# Reading a nanobody's interface with a uracil-DNA glycosylase-like protein

The starting design is a nanobody whose three binding loops, CDR1 to CDR3, sit against a helix and neighbouring strands and loops of its target, a bacterial uracil-DNA glycosylase-like domain-containing protein.

Starting design: QVQLVESGGGLVQAGGSLRLSCAASGFTHPILIPAWYRQAPGKEREWVAAIFPKLRLIKYADSVKGRFTISRDNAKNTVYLQMNSLKPEDTAVYYCYVLSNREYWGQGTQVTVSA

Target: MVITRAELESYRGQTLPDLVGPGLRLLFVGINPGLRAVAVGAPFGGGSNRFYPALFRAGITRAPIVASRGLSAEDRSELQQRGVGITSLVARASARADELDDAELVEGAVLLAAYRDVAIAAGIAVYDPPR

In silico complex, binder last:
């Protein structure tokens, strides 16, 4: 099913649940989710999605996850069992990162760096998600 | 305006306990990470404990694991550090830390553990 631009805009401000579990080892932290990710119900579920193929190539998932239809319960369970976490500092969705002005991008980057520093001190491996 | 007010520090004998409190007020943005840091004389400030609410995790430095407990009372907007089985090497100024829209630090409270 093709998601129209008008339909994508209807997801602005909506949220995407975090993917977290007790055995967290690999944390991917972003500023906020994209509209397409919220619409399909999967982090990094936007158009040219390189995240899930990369997890497969790295041996983290048993098969490439196809996130265009959302993460299944089985997908979420596999990621959690492998210690993968995905969260956003701001829960509400926007179209893309370049929608933010320069001041907002600097503030987001500083906040993300501070979050990363505490997580790394706590022994959590933290990675920037692919775009 | 944002304020972090620490209390509960003091002098205690080795093996004893203290409970630190950090009353947080004036926050208009979500608190992303409440944490405690400490700084012993002549040493760099070090992380002690943190709550990651979005990750549903609580983490401790290896040196305090099993002896210290961080907790949060959302109704009182207060973060605690329960410190049990204290050792002289726990002597430091303890700082409340909150990450919200930016980093916020408390003034510090002295903890001194005598042999």

Binder Leu32, Ile33, Phe52, Tyr97 and Leu99 cover the helix around target Leu111, Tyr115 and Val118. Binder Leu55 rests on target Val20, Leu24, Leu27 and Thr87, while binder Lys54 forms a salt bridge with target Asp18.

Every structure and change in binding here is computed, not measured. Numbering is sequential along each chain, and residues are the binder's unless marked as the target's. Each variant is made from, and compared with, the working design, the best so far.

## p.Lys54Met, p.Leu55Gly, p.Asn101Phe, p.Glu103Leu

Problem: What if three polar residues turn hydrophobic and a leucine becomes glycine?

Solution: Predicted binding is far weaker, with no reliable pose. Met54 cannot form a salt bridge with target Asp18, and Gly55 has no side chain to bury. Either loss could matter, as could the CDR3 mutations.

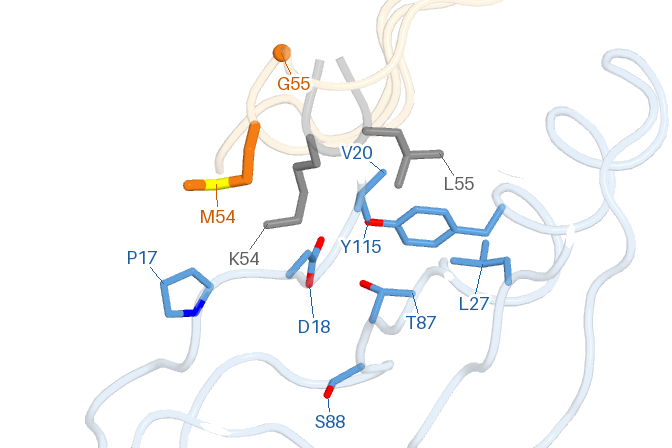
p.Lys54Met and p.Leu55Gly near target Asp18 and Val20, with old side chains gray, new ones orange and target residues blue. In every panel, a dashed line is a polar contact in that particular model; only those that persist from model to model count as bonds in the text.

## p.Ile33Leu, p.Phe52Leu, p.Leu57Pro, p.Tyr97Phe

Problem: How do four largely nonpolar swaps fare?

Solution: The variant ranks far lower and cannot be placed with confidence. Ile33, Phe52 and Tyr97 all meet target Val118 in the working design, so reshaping them may spoil the fit. Proline may also distort CDR2.

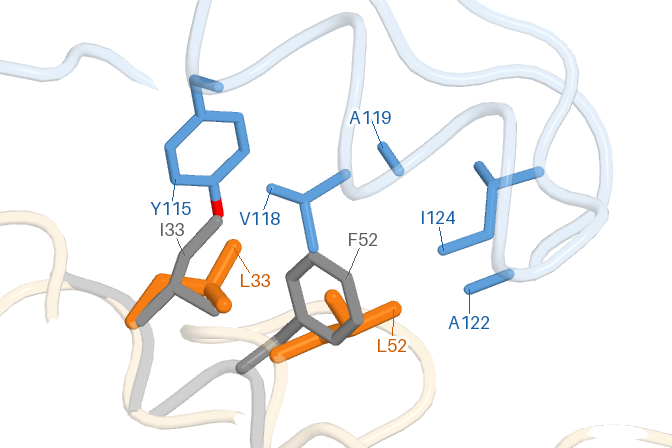
p.Phe52Leu and p.Ile33Leu overlaid on the earlier pose, near target Tyr115 and Val118.

## p.Leu55Val, p.Arg56Thr, p.Tyr97Trp, p.Leu99His

Problem: What comes of smaller residues in CDR2 and new rings in CDR3?

Solution: By the model, binding is much less likely, and the pose is uncertain. Valine may fall short of target Val20 and Leu27, while the rings may crowd the helix.

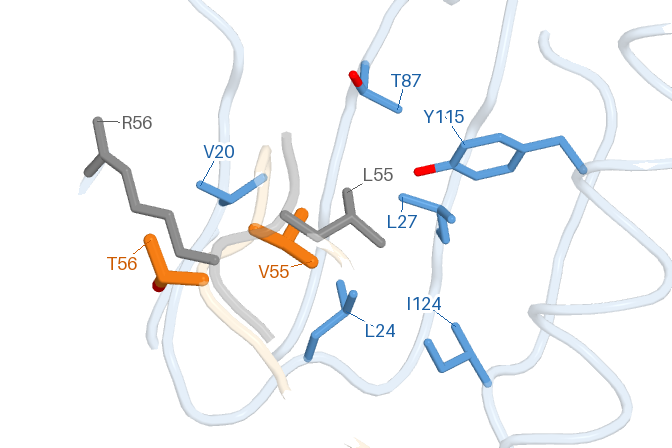
p.Leu55Val and p.Arg56Thr overlaid on the earlier pose, near target Val20 and Leu27.

## p.Leu57Ser

Problem: What does a small, polar residue do at this CDR2 position?

Solution: It is expected to reduce affinity. Leucine lies against target Leu24, whereas serine makes no lasting contact, suggesting that nonpolar cover helps here.

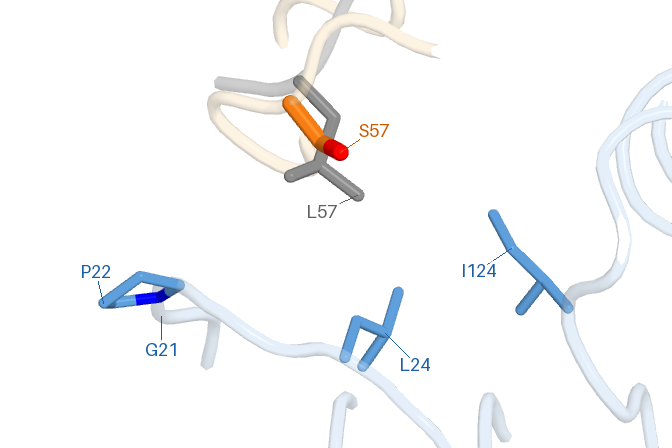
p.Leu57Ser near target Pro22 and Leu24.

## p.Leu32His, p.Leu55Tyr, p.Leu57Ile

Problem: What happens when three leucines are replaced together?

Solution: The modelled interface deteriorates sharply. His32 keeps its partners, Tyr55 adds target Tyr115 and a hydrogen bond to target Thr87, and Ile57 adds target Pro22. These contacts do not explain the decline.

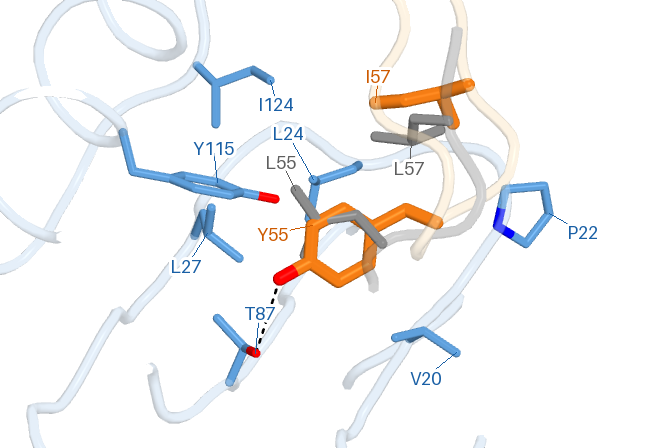
p.Leu55Tyr and p.Leu57Ile near target Pro22, Thr87 and Tyr115.

## p.Leu32Ile, p.Pro34Leu, p.Tyr97Arg

Problem: How do two aliphatic CDR1 mutations combine with a positive charge in CDR3?

Solution: Predicted binding is stronger, making this the working design. Arg97 trades tyrosine's contact with target Val118 for a salt bridge to target Asp117. Ile32 additionally reaches target Leu89, while Leu34, like the proline, has no stable partner. The charge pair plausibly helps, but its share is not isolated.

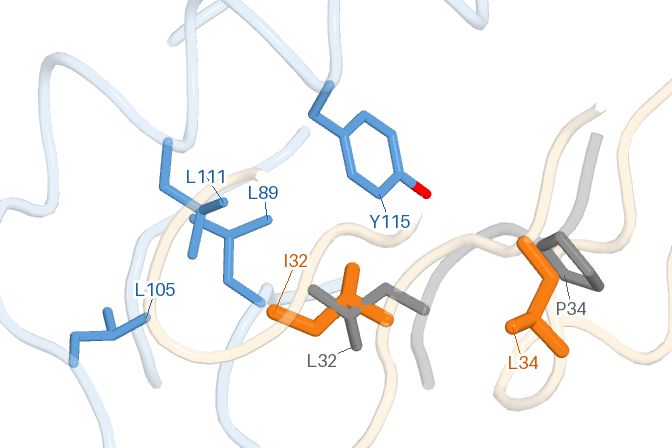
p.Leu32Ile and p.Pro34Leu, with target Leu89, Leu111 and Tyr115.

## p.His29Tyr

Problem: What does a larger ring do in CDR1?

Solution: The variant ranks higher and is carried forward. Histidine's hydrogen bonds to the backbone of target Asp102 and Ala103 disappear, and tyrosine lies against target Ala103 and Glu104. Asn101 gains hydrogen bonds to the target backbone nearby, so the benefit may be partly indirect.

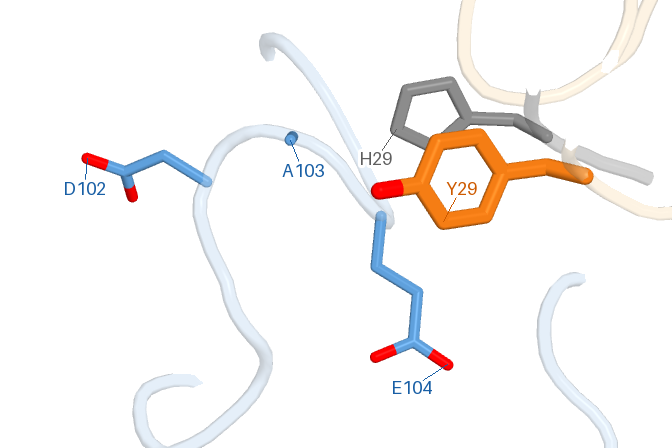
p.His29Tyr near target Asp102, Ala103 and Glu104.

## p.Leu55Trp

Problem: How does tryptophan fare in CDR2?

Solution: Predicted binding is much weaker. Trp55 keeps leucine's partners, touches target Tyr115 and hydrogen-bonds to target Asp18. However, Tyr29 leaves target Ala103 and Glu104, and Ile32 leaves target Leu89. Accommodating the ring may cost CDR1 its fit in this design.

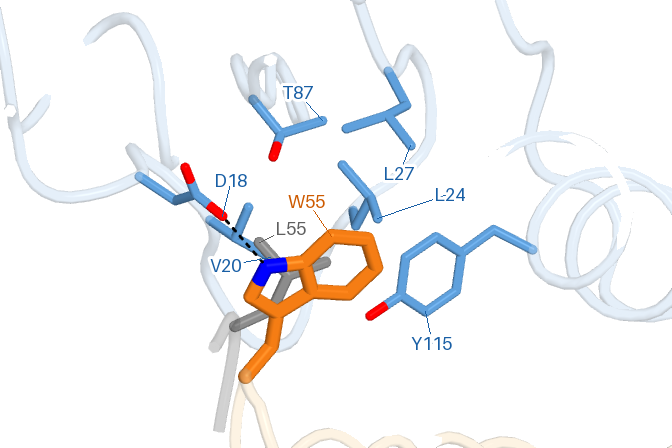
p.Leu55Trp near target Asp18, Val20 and Tyr115.

## p.Ile33Val

Problem: What difference does one carbon make in CDR1?

Solution: The variant ranks lower. Both residues touch target Tyr115 and Val118, so the contacts offer no clear reason, though valine may fit less snugly.

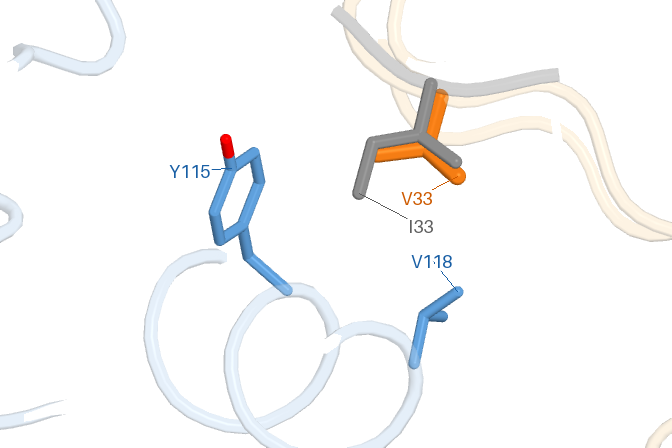
p.Ile33Val near target Tyr115 and Val118.

## p.Leu57Ile, p.Leu99Gly, p.Arg102Asn, p.Glu103Arg

Problem: What follows from changing CDR3's bulk and charges alongside a CDR2 swap?

Solution: A large drop in affinity is expected, and the pose shifts. Gly99 gives up target Leu111, Ala114 and Tyr115, and Asn102 gives up target Val106. Arg103 forms a salt bridge with target Asp117, apparently too little to compensate.

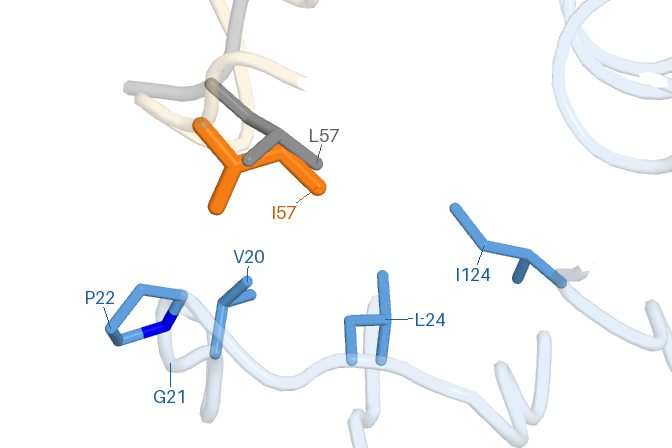
p.Leu57Ile near target Leu24 and Ile124.

## p.Arg97Leu

Problem: How does leucine compare with arginine at the base of CDR3?

Solution: The modelled interface deteriorates. The salt bridge to target Asp117 vanishes, and leucine only grazes target Val118. Tyr29 and Asn101 also lose contacts with target Ala103, so charge may be only part of the reason.

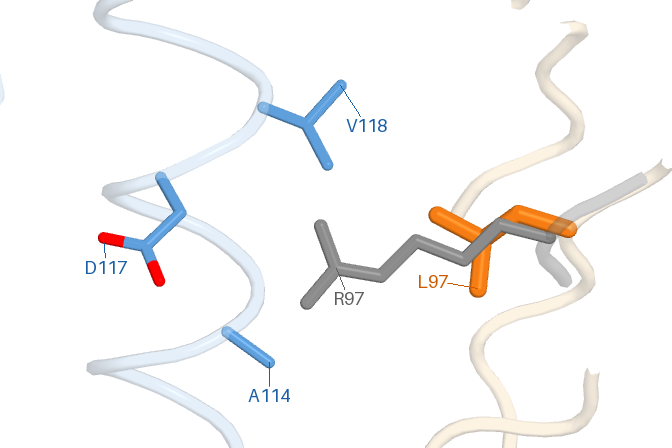
p.Arg97Leu near target Asp117 and Val118.

## p.Ile33Phe

Problem: What if this CDR1 residue becomes aromatic?

Solution: The model finds binding far less likely. Phenylalanine adds target Ala114 to isoleucine's partners, but Asn101 loses its hydrogen bonds to the target backbone. Extra bulk against the helix may displace CDR3.

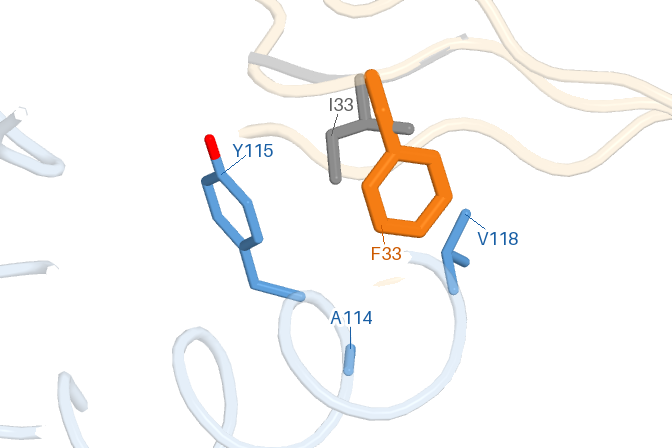
p.Ile33Phe near target Ala114, Tyr115 and Val118.

## p.Ile33Val, p.Leu55Trp, p.Leu99Asn, p.Asn101Arg

Problem: How do two earlier mutations behave beside two new ones in CDR3?

Solution: The modelled interface improves, and all four enter the working design. Arg101 exchanges asparagine's backbone hydrogen bonds for a salt bridge with target Glu107. Asn99 covers less of the helix than leucine but hydrogen-bonds to the backbone of target Ala114. Val33 keeps its partners, and Trp55 again bonds to target Asp18.

Val33 and Trp55 each rank lower alone, so context matters. The new CDR3 contacts may support a fit that suits them, although no single mutation can be credited.

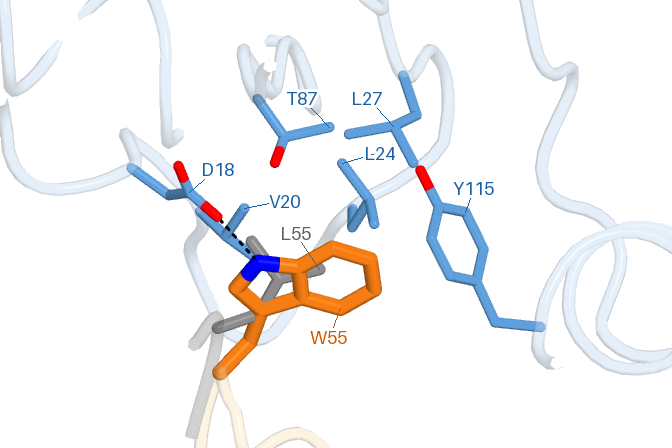
p.Leu55Trp in this combination, near target Asp18, Leu27 and Tyr115.

## p.Arg97His

Problem: What happens when histidine replaces this arginine?

Solution: Predicted binding is about the same, and Arg97 stays. Histidine loses the salt bridge to target Asp117 and merely brushes target Val118. Glu103 also ceases to sit near that aspartate, so reduced repulsion may offset the loss.

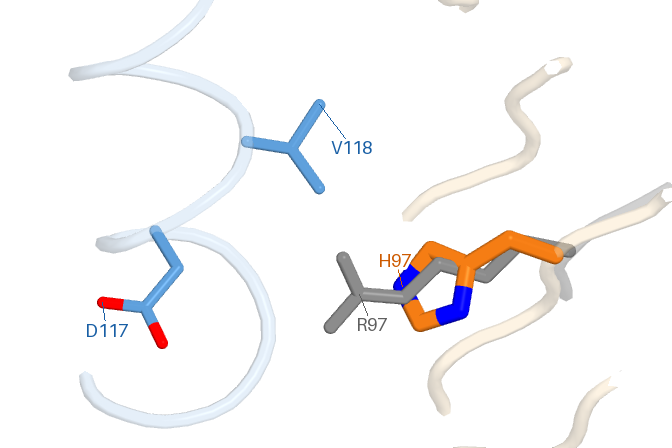
p.Arg97His near target Asp117 and Val118.

## p.Tyr29Gly

Problem: What is the effect of removing this CDR1 side chain?

Solution: The ranking is essentially unchanged, and Tyr29 stays. Tyrosine now hydrogen-bonds to target Glu107 and touches target Leu111. Glycine does neither, so these contacts seem dispensable in this design.

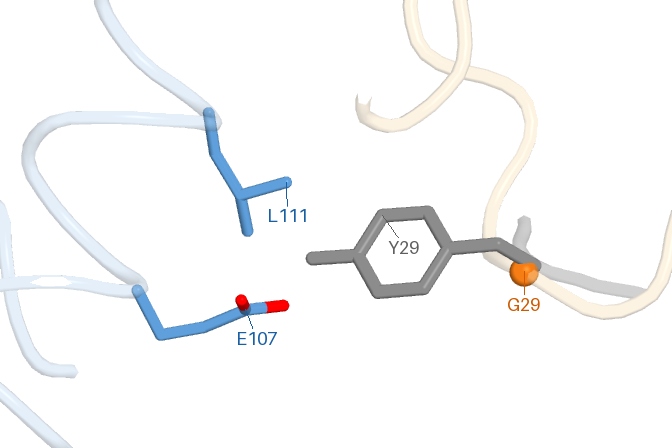
p.Tyr29Gly near target Glu107 and Leu111.

## p.Phe52Tyr, p.Lys59Leu, p.Arg97Lys, p.Arg101Tyr

Problem: How does a variant with two more tyrosines and less positive charge fare?

Solution: It is expected to reduce affinity. Lys97 preserves the salt bridge to target Asp117, but Tyr101 loses the one to target Glu107. Leu59 drops lysine's hydrogen bonds to the backbone of target Pro22 and Leu24. These losses may outweigh Tyr52's new bonds to the helix backbone.

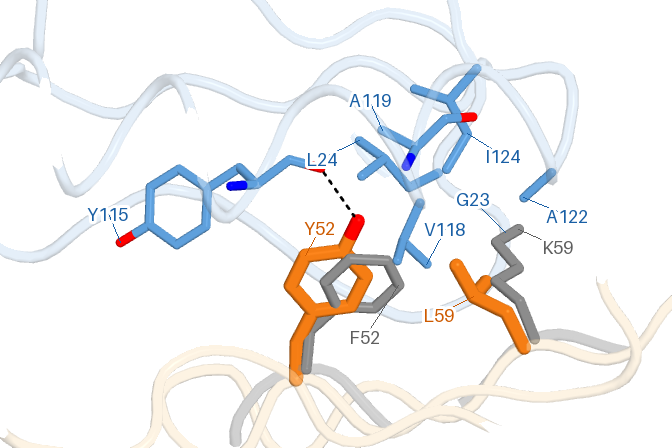
p.Phe52Tyr and p.Lys59Leu near target Leu24, Tyr115 and Ile124.

## p.Ile32Met, p.Ala50Leu, p.Phe52Val, p.Lys54Arg

Problem: What comes of redistributing bulk across CDR1 and CDR2?

Solution: The variant ranks far lower. Met32 keeps its partners, Arg54 still pairs with target Asp18, and Leu50 settles against target Val118. Val52, however, loses target Val118 and Ala119, making the missing ring a plausible but unproven cause.

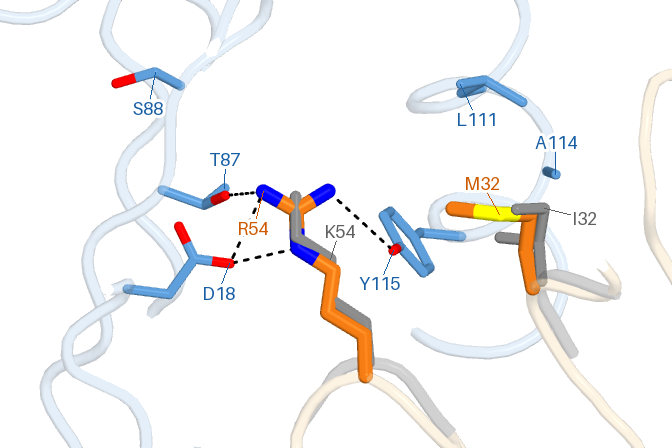
p.Ile32Met and p.Lys54Arg near target Asp18, Leu111 and Tyr115.

## What this target wants

The best design overall ranks far above the start and has a confidently modelled interface. It carries p.His29Tyr, p.Leu32Ile, p.Ile33Val, p.Pro34Leu, p.Leu55Trp, p.Tyr97Arg, p.Leu99Asn and p.Asn101Arg.

Final design: QVQLVESGGGLVQAGGSLRLSCAASGFTYPIIVLAWYRQAPGKEREWVAAIFPKWRLIKYADSVKGRFTISRDNAKNTVYLQMNSLKPEDTAVYYCRVNSRREYWGQGTQVTVSA

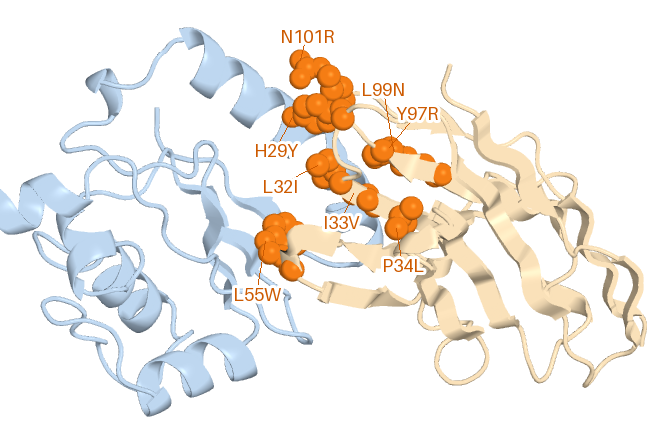
The final complex, with the target pale blue, the binder pale orange and mutated side chains as orange spheres.

The predictions favor a nonpolar centre over target Leu111, Tyr115 and Val118, with branched aliphatic residues at binder positions 32 and 33 and phenylalanine at 52. Beside it, Leu57 covers target Leu24, and position 55 covers target Val20 and Leu27 with leucine or, given suitable accompanying mutations, tryptophan.

Around that centre, they favor complementary charges: Lys54 for target Asp18, Arg101 for target Glu107, and Arg97 for target Asp117, although histidine does about as well there. Lys59 and Asn99 add hydrogen bonds to the target backbone.

They disfavor phenylalanine at 33, serine at 57, leucine at 97, and the combinations that put valine or glycine at 52, 55 or 99. Extra contacts at one residue can accompany losses in another loop, so each mutation needs judging across the whole interface.